# A nanobody against a colicin E3-like ribonuclease domain

The starting design was a 119-residue nanobody (VHH) modelled against a colicin E3-like ribonuclease domain-containing protein from Hyphomicrobiales. All structures and changes in binding described here came from computation, not experiment.

Target sequence: MRDGDHGHFPPPPTLKGFPDAVRSRAKTPRDGGGLRTRWVNRGDRTIYEWDYRHGTVEVYDKRGDHKGEADANTGKMIKGRDPTRRIEP

Starting nanobody: EVQLLESGGGEVQPGGSLRLSCAASGFTVSSSLMSWYRQAPGKQREWVSVIRPSGTIHYAESVKGRFTISRDNAKNTLYLQMSSLRAEDTAVYYCAKDKGGIHSHKKYWGQGTLVTVKP

Modelled complex:
């Protein structure tokens, strides 16, 4: 873990696993400064935010409630929802 | 200063029970969103259970029916009663307090207590 955990994963320009998601104005503060890169699904307004530590996207519904974590390239959900987590939609 | 100190971990056989405790200082447990998380070797930390200030409780599906979260306001302590333990419950268990406000996804964490369920 520690040897493979030294990196910061930069966000990709698009989410291959979520082709209807487009870049949107970032709102969520990062630890260490700046805002998390965000995409929003044009249809259902699902929000995706980049997880710099794991190179994945955190998935939130249109109200900002956490739905889980997904692989950005495949769209596969890899971690379940955490109901203690919310963001500004 | 917010401090959280977990205890009660140990080794148990499958089907066994343990009660974890989280002694809190620097804030009131009953007024805070309090949660348990766990981290198995080689895996990401995952949410286990939450009790909200209102008393509303939720559990991860993998533990529902086997784990019970509670709090003792007089002792300012959070508990996790675990029963019917399985090998996949082996993990370091963490107590967490939400920071609140604009930090609603951010938490104070304890140091953790190890639970090992022998195969």
């Amino acid at each position: 873990m520690r040897d493979g955990d030294h990196g910061h994963f930069p966000p990709p320009p698009t989410l291959k696993g979520f082709p209807d998601a487009v870049r949107s104005r970032a709102k969520t503060p990062r630890d260490g400064g700046g805002l998390r890169t965000r995409w929003v699904n044009r249809g259902d307004r699902t929000i995706y935010e980049w997880d710099y530590r794991h190179g994945t996207v955190e998935v939130y519904d249109k109200r900002g409630d956490h739905k889980g974590e997904a692989d950005a390239n495949t769209g596969k959900m890899i971690k379940g929802r955490d109901p203690t987590r919310r963001i500004e939609p | 200063e917010v401090q959280l100190l977990e205890s009660g971990g140990g080794e148990v056989q499958p089907g066994g029970s343990l009660r974890l405790s989280c002694a809190a200082s620097g804030f009131t447990v009953s007024s805070s969103l309090m949660s348990w998380y766990r981290q198995a070797p080689g895996k990401q930390r995952e949410w286990v259970s939450v009790i909200r200030p209102s008393g509303t409780i939720h559990y991860a599906e993998s533990v529902k029916g086997r784990f019970t979260i509670s709090r003792d306001n007089a002792k300012n302590t959070l508990y996790l009663q675990m029963s019917s333990l399985r090998a996949e419950d082996t993990a370091v268990y963490y107590c967490a307090k939400d920071k609140g406000g604009i930090h609603s996804h951010k938490k104070y964490w304890g140091q953790g207590t190890l639970v090992t369920v022998k195969p």

Residues are numbered sequentially along each chain, not by an antibody scheme, and all substitutions were made in the nanobody.

The design sat mainly against a loop near the end of the target chain. Target T84 lay at the center, with binder L33 (CDR1) and V50 (CDR2) packed against it and binder Y37 (framework) and K107 (CDR3) hydrogen-bonded to it. Y37 also bonded to target D82, while framework W47 rested on target D82 and P83, and CDR2 residue R52 made a hydrogen bond to the P83 backbone. Framework Q44 lay against target H54 and K79, and both Q44 and the backbone of binder R45 bonded to K79. In CDR3, K106 formed a salt bridge with target D31.

Each trial was compared with the baseline, the best design up to that point.

Trial 1. V50Q/K107T was predicted to be severely damaging. Both binder residues had contacted target T84, valine by packing and lysine by a hydrogen bond, and the variant could not be placed reliably on the target. A more polar side chain at 50 and a shorter one at 107 may each have disturbed the surroundings of T84.

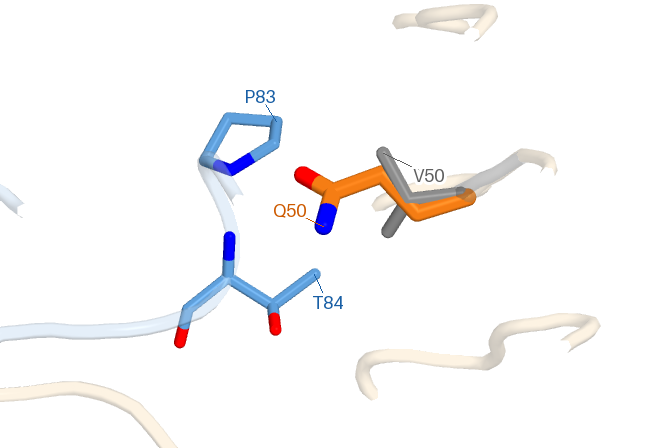
V50Q overlaid on the earlier pose near target P83 and T84, with the old side chain gray, the new one orange and target residues blue. Throughout, dashed lines are the polar contacts of just the one model drawn; the text goes by what most predictions agree on, which may be fewer bonds.

Trial 2. With R52L, predicted affinity fell sharply. Arginine had reached from CDR2 to the backbone of target P83, and no dependable binding arrangement emerged with leucine. A leucine side chain cannot donate a hydrogen bond, so the loss of that link was a likely cause.

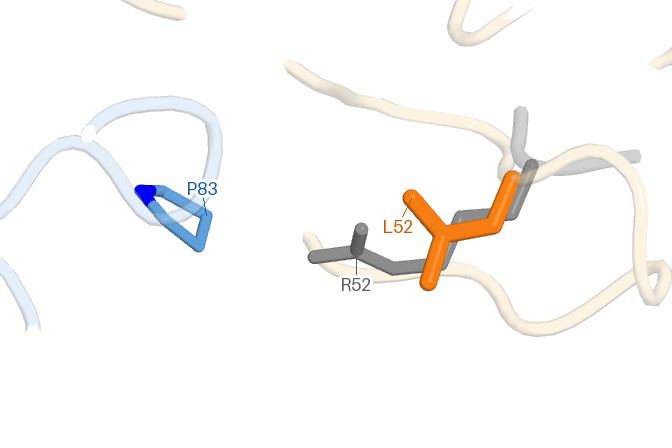
R52L beside target P83.

Trial 3. The L33W/S104Y variant was predicted to bind far more weakly. Binder L33 had rested against target T84, while S104 in CDR3 had only grazed target T84 and R86. The variant's placement was uncertain. Two bulky rings may have crowded the target loop, though their effects could not be separated.

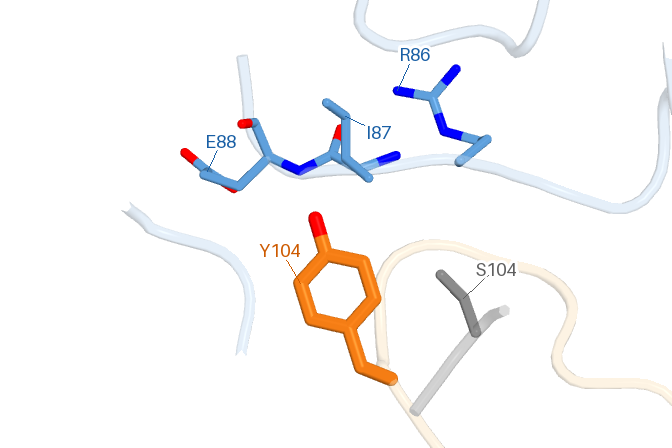
S104Y laid onto the earlier pose, with target R86, I87 and E88.

Trial 4. Predicted affinity decreased with R52D. The arginine that bonded to the backbone of target P83 was again gone, and the complex could not be modelled with confidence. Aspartate is short and, like leucine, offers no side-chain donor to a backbone carbonyl. The contacts did not explain why it cost less than leucine.

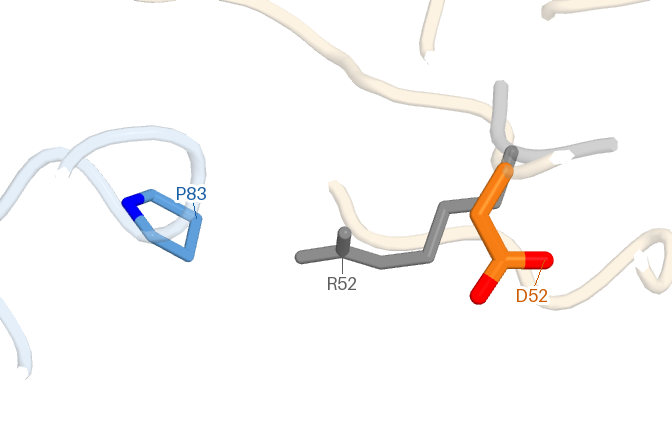
R52D beside target P83.

Trial 5. Predicted affinity increased with H103Y. The histidine in CDR3 had made no consistent contact, whereas tyrosine lay against target I87 and E88. Its larger ring probably reached the isoleucine and the nonpolar stem of the glutamate, extending the interface along the loop. H103Y was carried into the baseline.

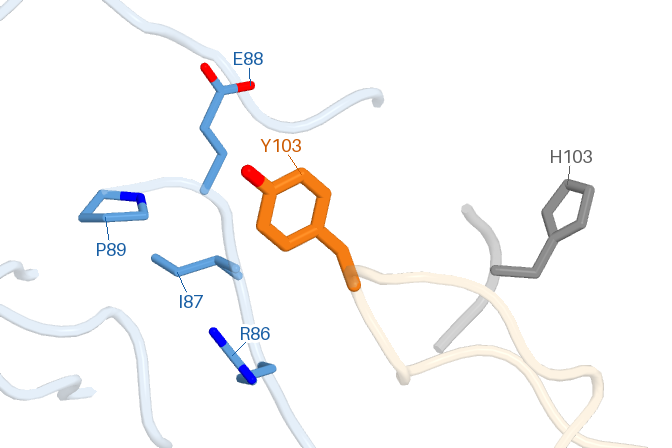
H103Y with target R86, I87, E88 and P89, the old binder laid onto the new pose.

Trial 6. R52D/Y103K lowered predicted affinity greatly. The pair removed both the arginine bonded to target P83 and the ring resting on target I87 and E88, leaving no reliable model of the complex. R52D had already been unfavorable alone, and exchanging a flat ring for a flexible, charged lysine plausibly added to the cost.

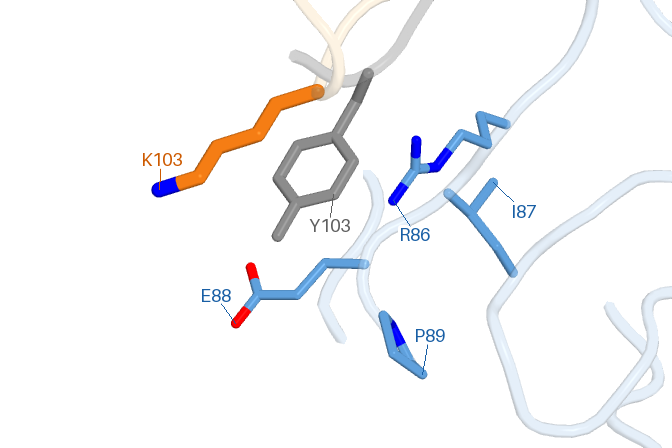
Y103K overlaid on the earlier pose, with target R86, I87, E88 and P89.

Trial 7. K107S was predicted to be highly damaging. Lysine had hydrogen-bonded to target T84, and with serine the nanobody found no convincing position. Serine can form hydrogen bonds but was probably too short to make this one. The same limit on reach may have applied to threonine in trial 1.

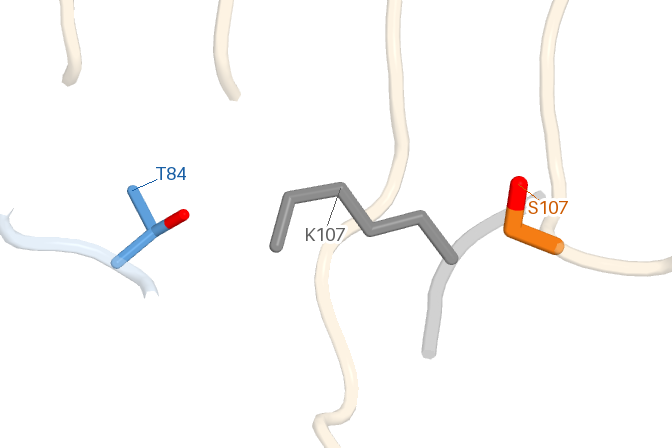
K107S laid onto the earlier pose beside target T84.

Trial 8. The nanobody with Y103F/S104Y was predicted to bind more weakly. F103 did not keep tyrosine's contact with target I87 and E88. Binder S104, which in this baseline shared a backbone-to-backbone hydrogen bond with target R86, gave way to a ring lying across R86, I87 and E88. The aromatic contact thus moved along by one binder position, apparently without repaying what was lost. Either the missing hydroxyl or competition from Y104 could have displaced F103.

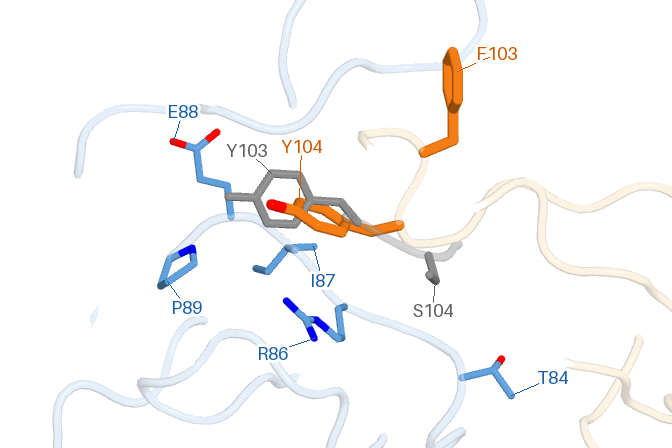
Y103F/S104Y with target T84, R86, I87, E88 and P89.

Trial 9. I102V/S104T was predicted to be tolerated, with affinity about unchanged. Valine at 102 brushed target R86 much as isoleucine had. At 104, the backbone bond to R86 was replaced by a hydrogen bond to the backbone of target T84, perhaps an even exchange. Neither substitution was carried forward.

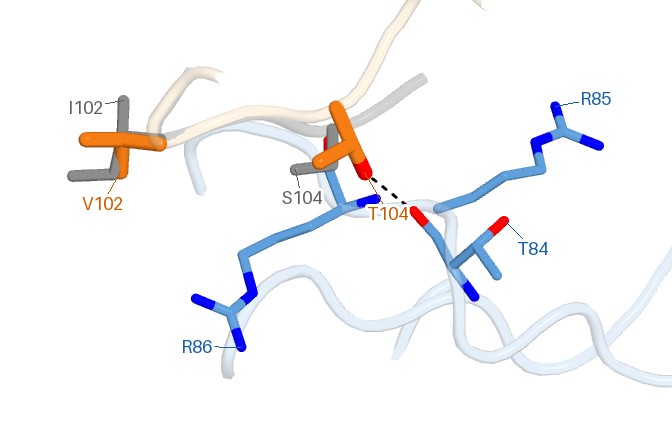
I102V/S104T with target T84, R85 and R86.

Trial 10. The H105Q variant was predicted to bind more tightly. Histidine at this CDR3 position had scarcely reached target R86, but glutamine hydrogen-bonded to target Y60 and R85 and packed against I87. Its flexible amide can both donate and accept hydrogen bonds, which likely let it bridge the strand bearing Y60 and the loop bearing R85. H105Q joined H103Y in the baseline.

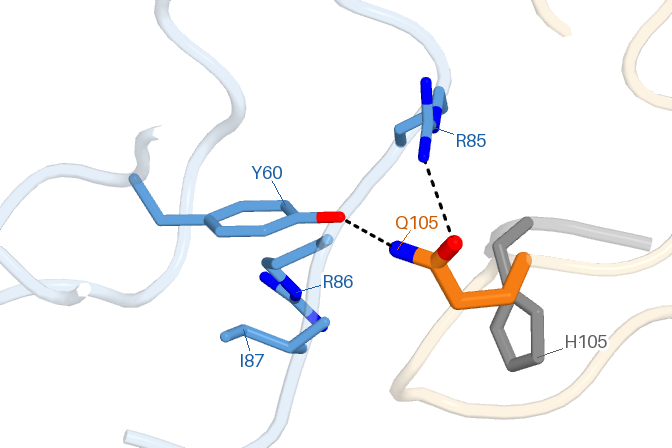
H105Q with target Y60, R85, R86 and I87.

Trial 11. S104D was predicted to be damaging. In the updated baseline, serine touched target T84 and R86 only lightly, and aspartate made no lasting contact, gaining no salt bridge to that arginine. So small a change in contacts explained little, although an unpaired charge near the interface may have carried a cost.

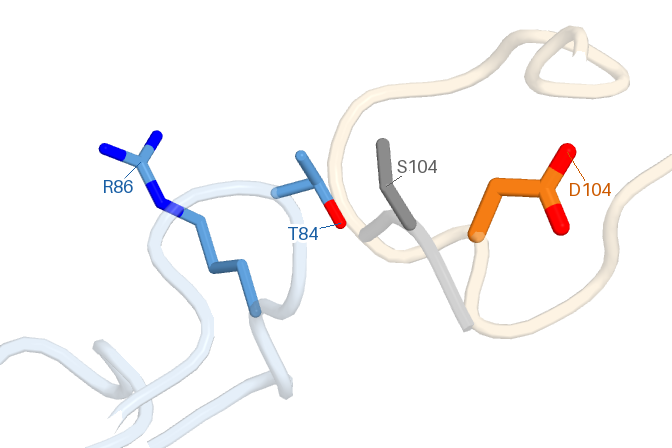
S104D with target T84 and R86.

Trial 12. Predicted affinity fell with Y103R. By now the tyrosine covered target R86, I87, E88 and P89, whereas arginine held no stable contact, even with the acidic E88. This stretch seemed to reward a broad packing surface more than a complementary charge.

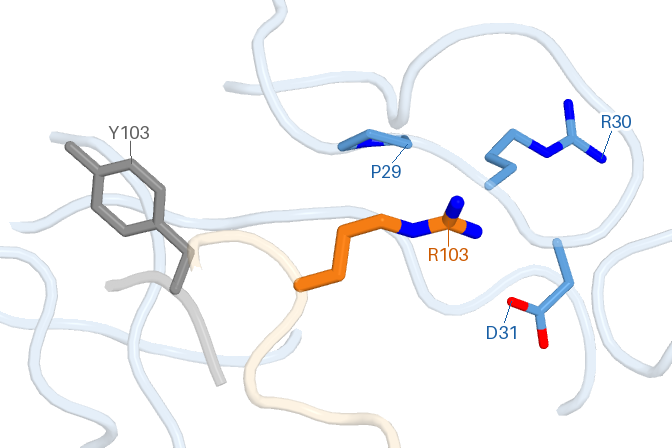
Y103R with target P29, R30 and D31, the old binder laid onto the new pose.

Trial 13. S35Y/I102D brought a steep decrease in predicted affinity. Binder S35 in CDR1 had been in marginal contact with target T84, as had binder I102 with target R86, yet the variant had no well-defined placement. The new side chains were therefore the likelier problem: tyrosine may have overfilled the space beside T84, or aspartate may have unsettled CDR3.

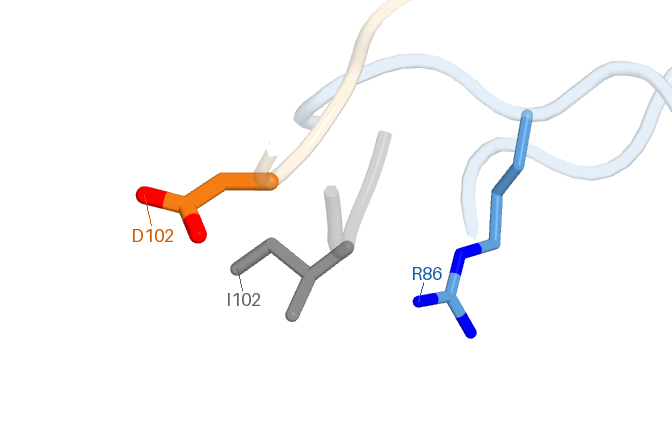
I102D overlaid on the earlier pose beside target R86.

Trial 14. With Y103L, the nanobody was predicted to bind more weakly. Leucine kept none of tyrosine's packing along target R86 to P89. Hydrophobicity alone appeared insufficient. Since histidine and arginine had also failed to engage this stretch, as had phenylalanine beside Y104, tyrosine's particular shape and reach probably mattered.

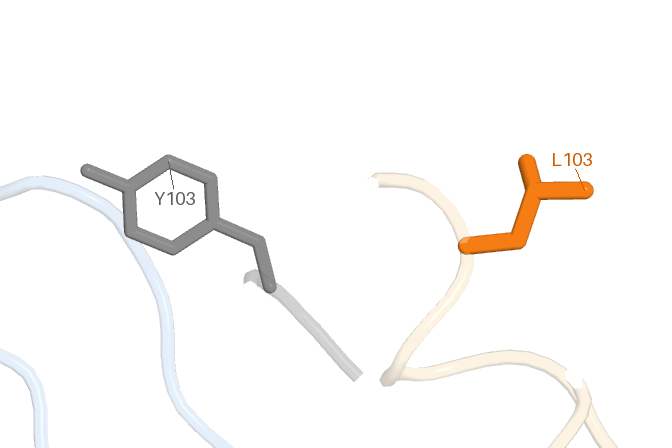
Y103L with the old binder laid onto the new pose and no target residue near enough to draw.

Trial 15. D98K/S104N was predicted to be advantageous. The contacts did not show why: CDR3 position 98 skimmed target T84 before and after, and N104 gave up serine's faint contact with target T84 and R86. A change in the charge or preferred shape of CDR3 was possible, but neither substitution was tested alone. Both entered the baseline.

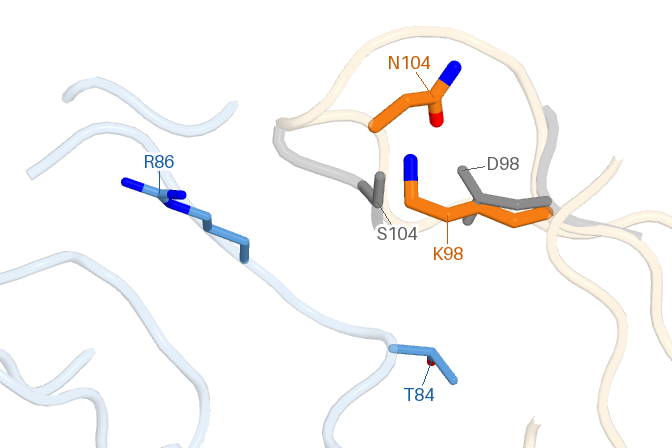
D98K/S104N with target T84 and R86.

Trial 16. Q105V/K106Y decreased predicted affinity. Valine lost glutamine's hydrogen bonds to target Y60 and R85 and made only glancing contacts. Y106 gave up the salt bridge to target D31, instead packing against target R30 and D31 and bonding to R36 and the backbone of P29 and D31. The hydrogen bond from binder Q44 to target K79 also disappeared. Tyrosine's new contacts apparently did not offset these losses, though its effect alone remained unknown.

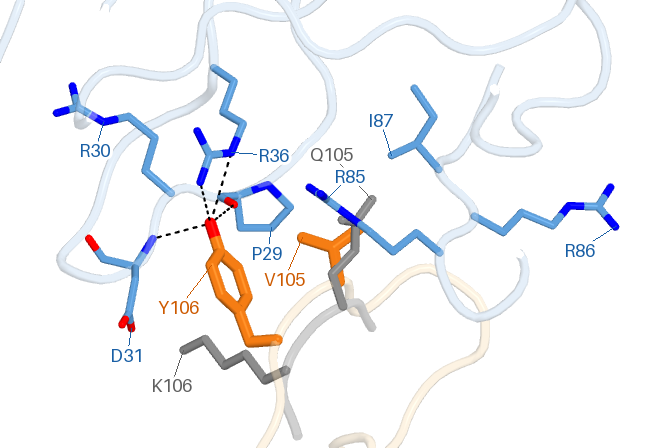
Q105V/K106Y with target P29, R30, D31, R36, R85, R86 and I87.

Trial 17. Q105D caused a large fall in predicted affinity. Aspartate still lay against target R85, formed a salt bridge with it and bonded to the backbone of target R86, but the hydrogen bond to target Y60 was gone. The shorter side chain may have been unable to span loop and strand, and stripping water from a carboxylate can cost more than a salt bridge returns.

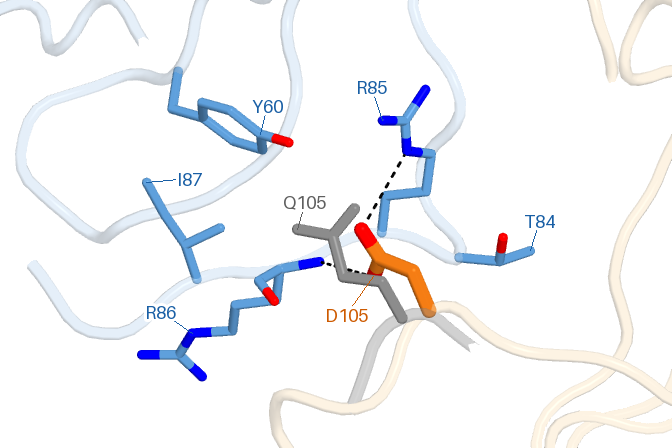
Q105D with target Y60, T84, R85, R86 and I87.

Trial 18. V50Q/R52E was predicted to be damaging. Q50 rested on target P83 instead of T84, and E52 lost arginine's bond to the P83 backbone without finding another partner. Elsewhere, binder Q105 gained a bond to the backbone of target R86 and binder K107 packed against T84, while binder Y103 lost touch with target P89. The result fitted a need for a donor at 52, though V50Q may have shared the cost.

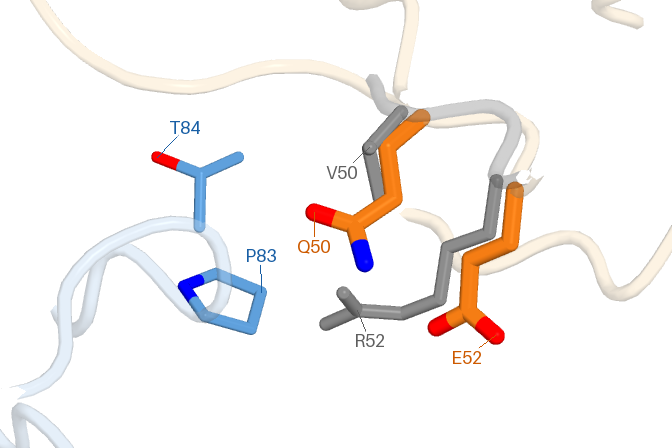
V50Q/R52E with target P83 and T84.

The best design overall was the baseline set in trial 15, carrying D98K/H103Y/S104N/H105Q. It was predicted to bind far more tightly than the start, and its interface was modelled with moderate confidence.

Final nanobody: EVQLLESGGGEVQPGGSLRLSCAASGFTVSSSLMSWYRQAPGKQREWVSVIRPSGTIHYAESVKGRFTISRDNAKNTLYLQMSSLRAEDTAVYYCAKKKGGIYNQKKYWGQGTLVTVKP

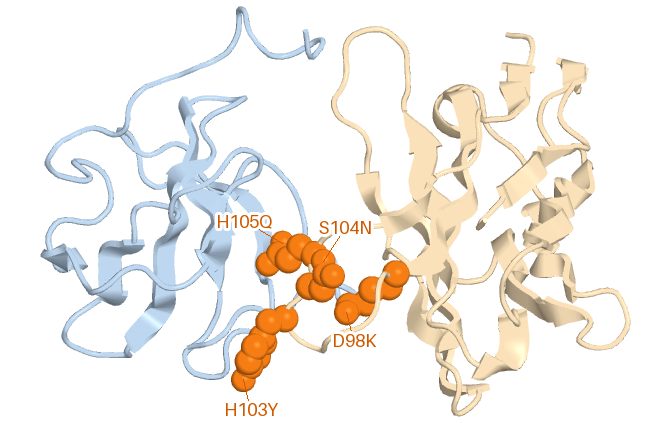
The whole final complex, with the target pale blue, the binder pale orange and side chains that differ from the start as orange spheres.

The predictions favored a binder that enclosed target D82 to T84 and continued along the loop to P89. At the center, they favored long hydrogen-bond donors at binder 52 and 107, arginine for the backbone of target P83 and lysine for target T84. Aliphatic L33 and V50 and small S35 were best left in place, although each was changed only in a pair. Framework Y37, Q44, R45 and W47 supplied further contacts but were never varied, and binder K106 paired with target D31.

In CDR3, the predictions favored tyrosine at 103 to cover target R86 to P89, and neutral glutamine at 105 to link target Y60 and R85. Binder K98 and N104 were favored together, for reasons the contacts left open. The changes to avoid were shortening or removing the donors at binder 52 and 107, replacing Y103, placing aspartate at 104 or 105 and, less certainly, crowding target T84 with large rings.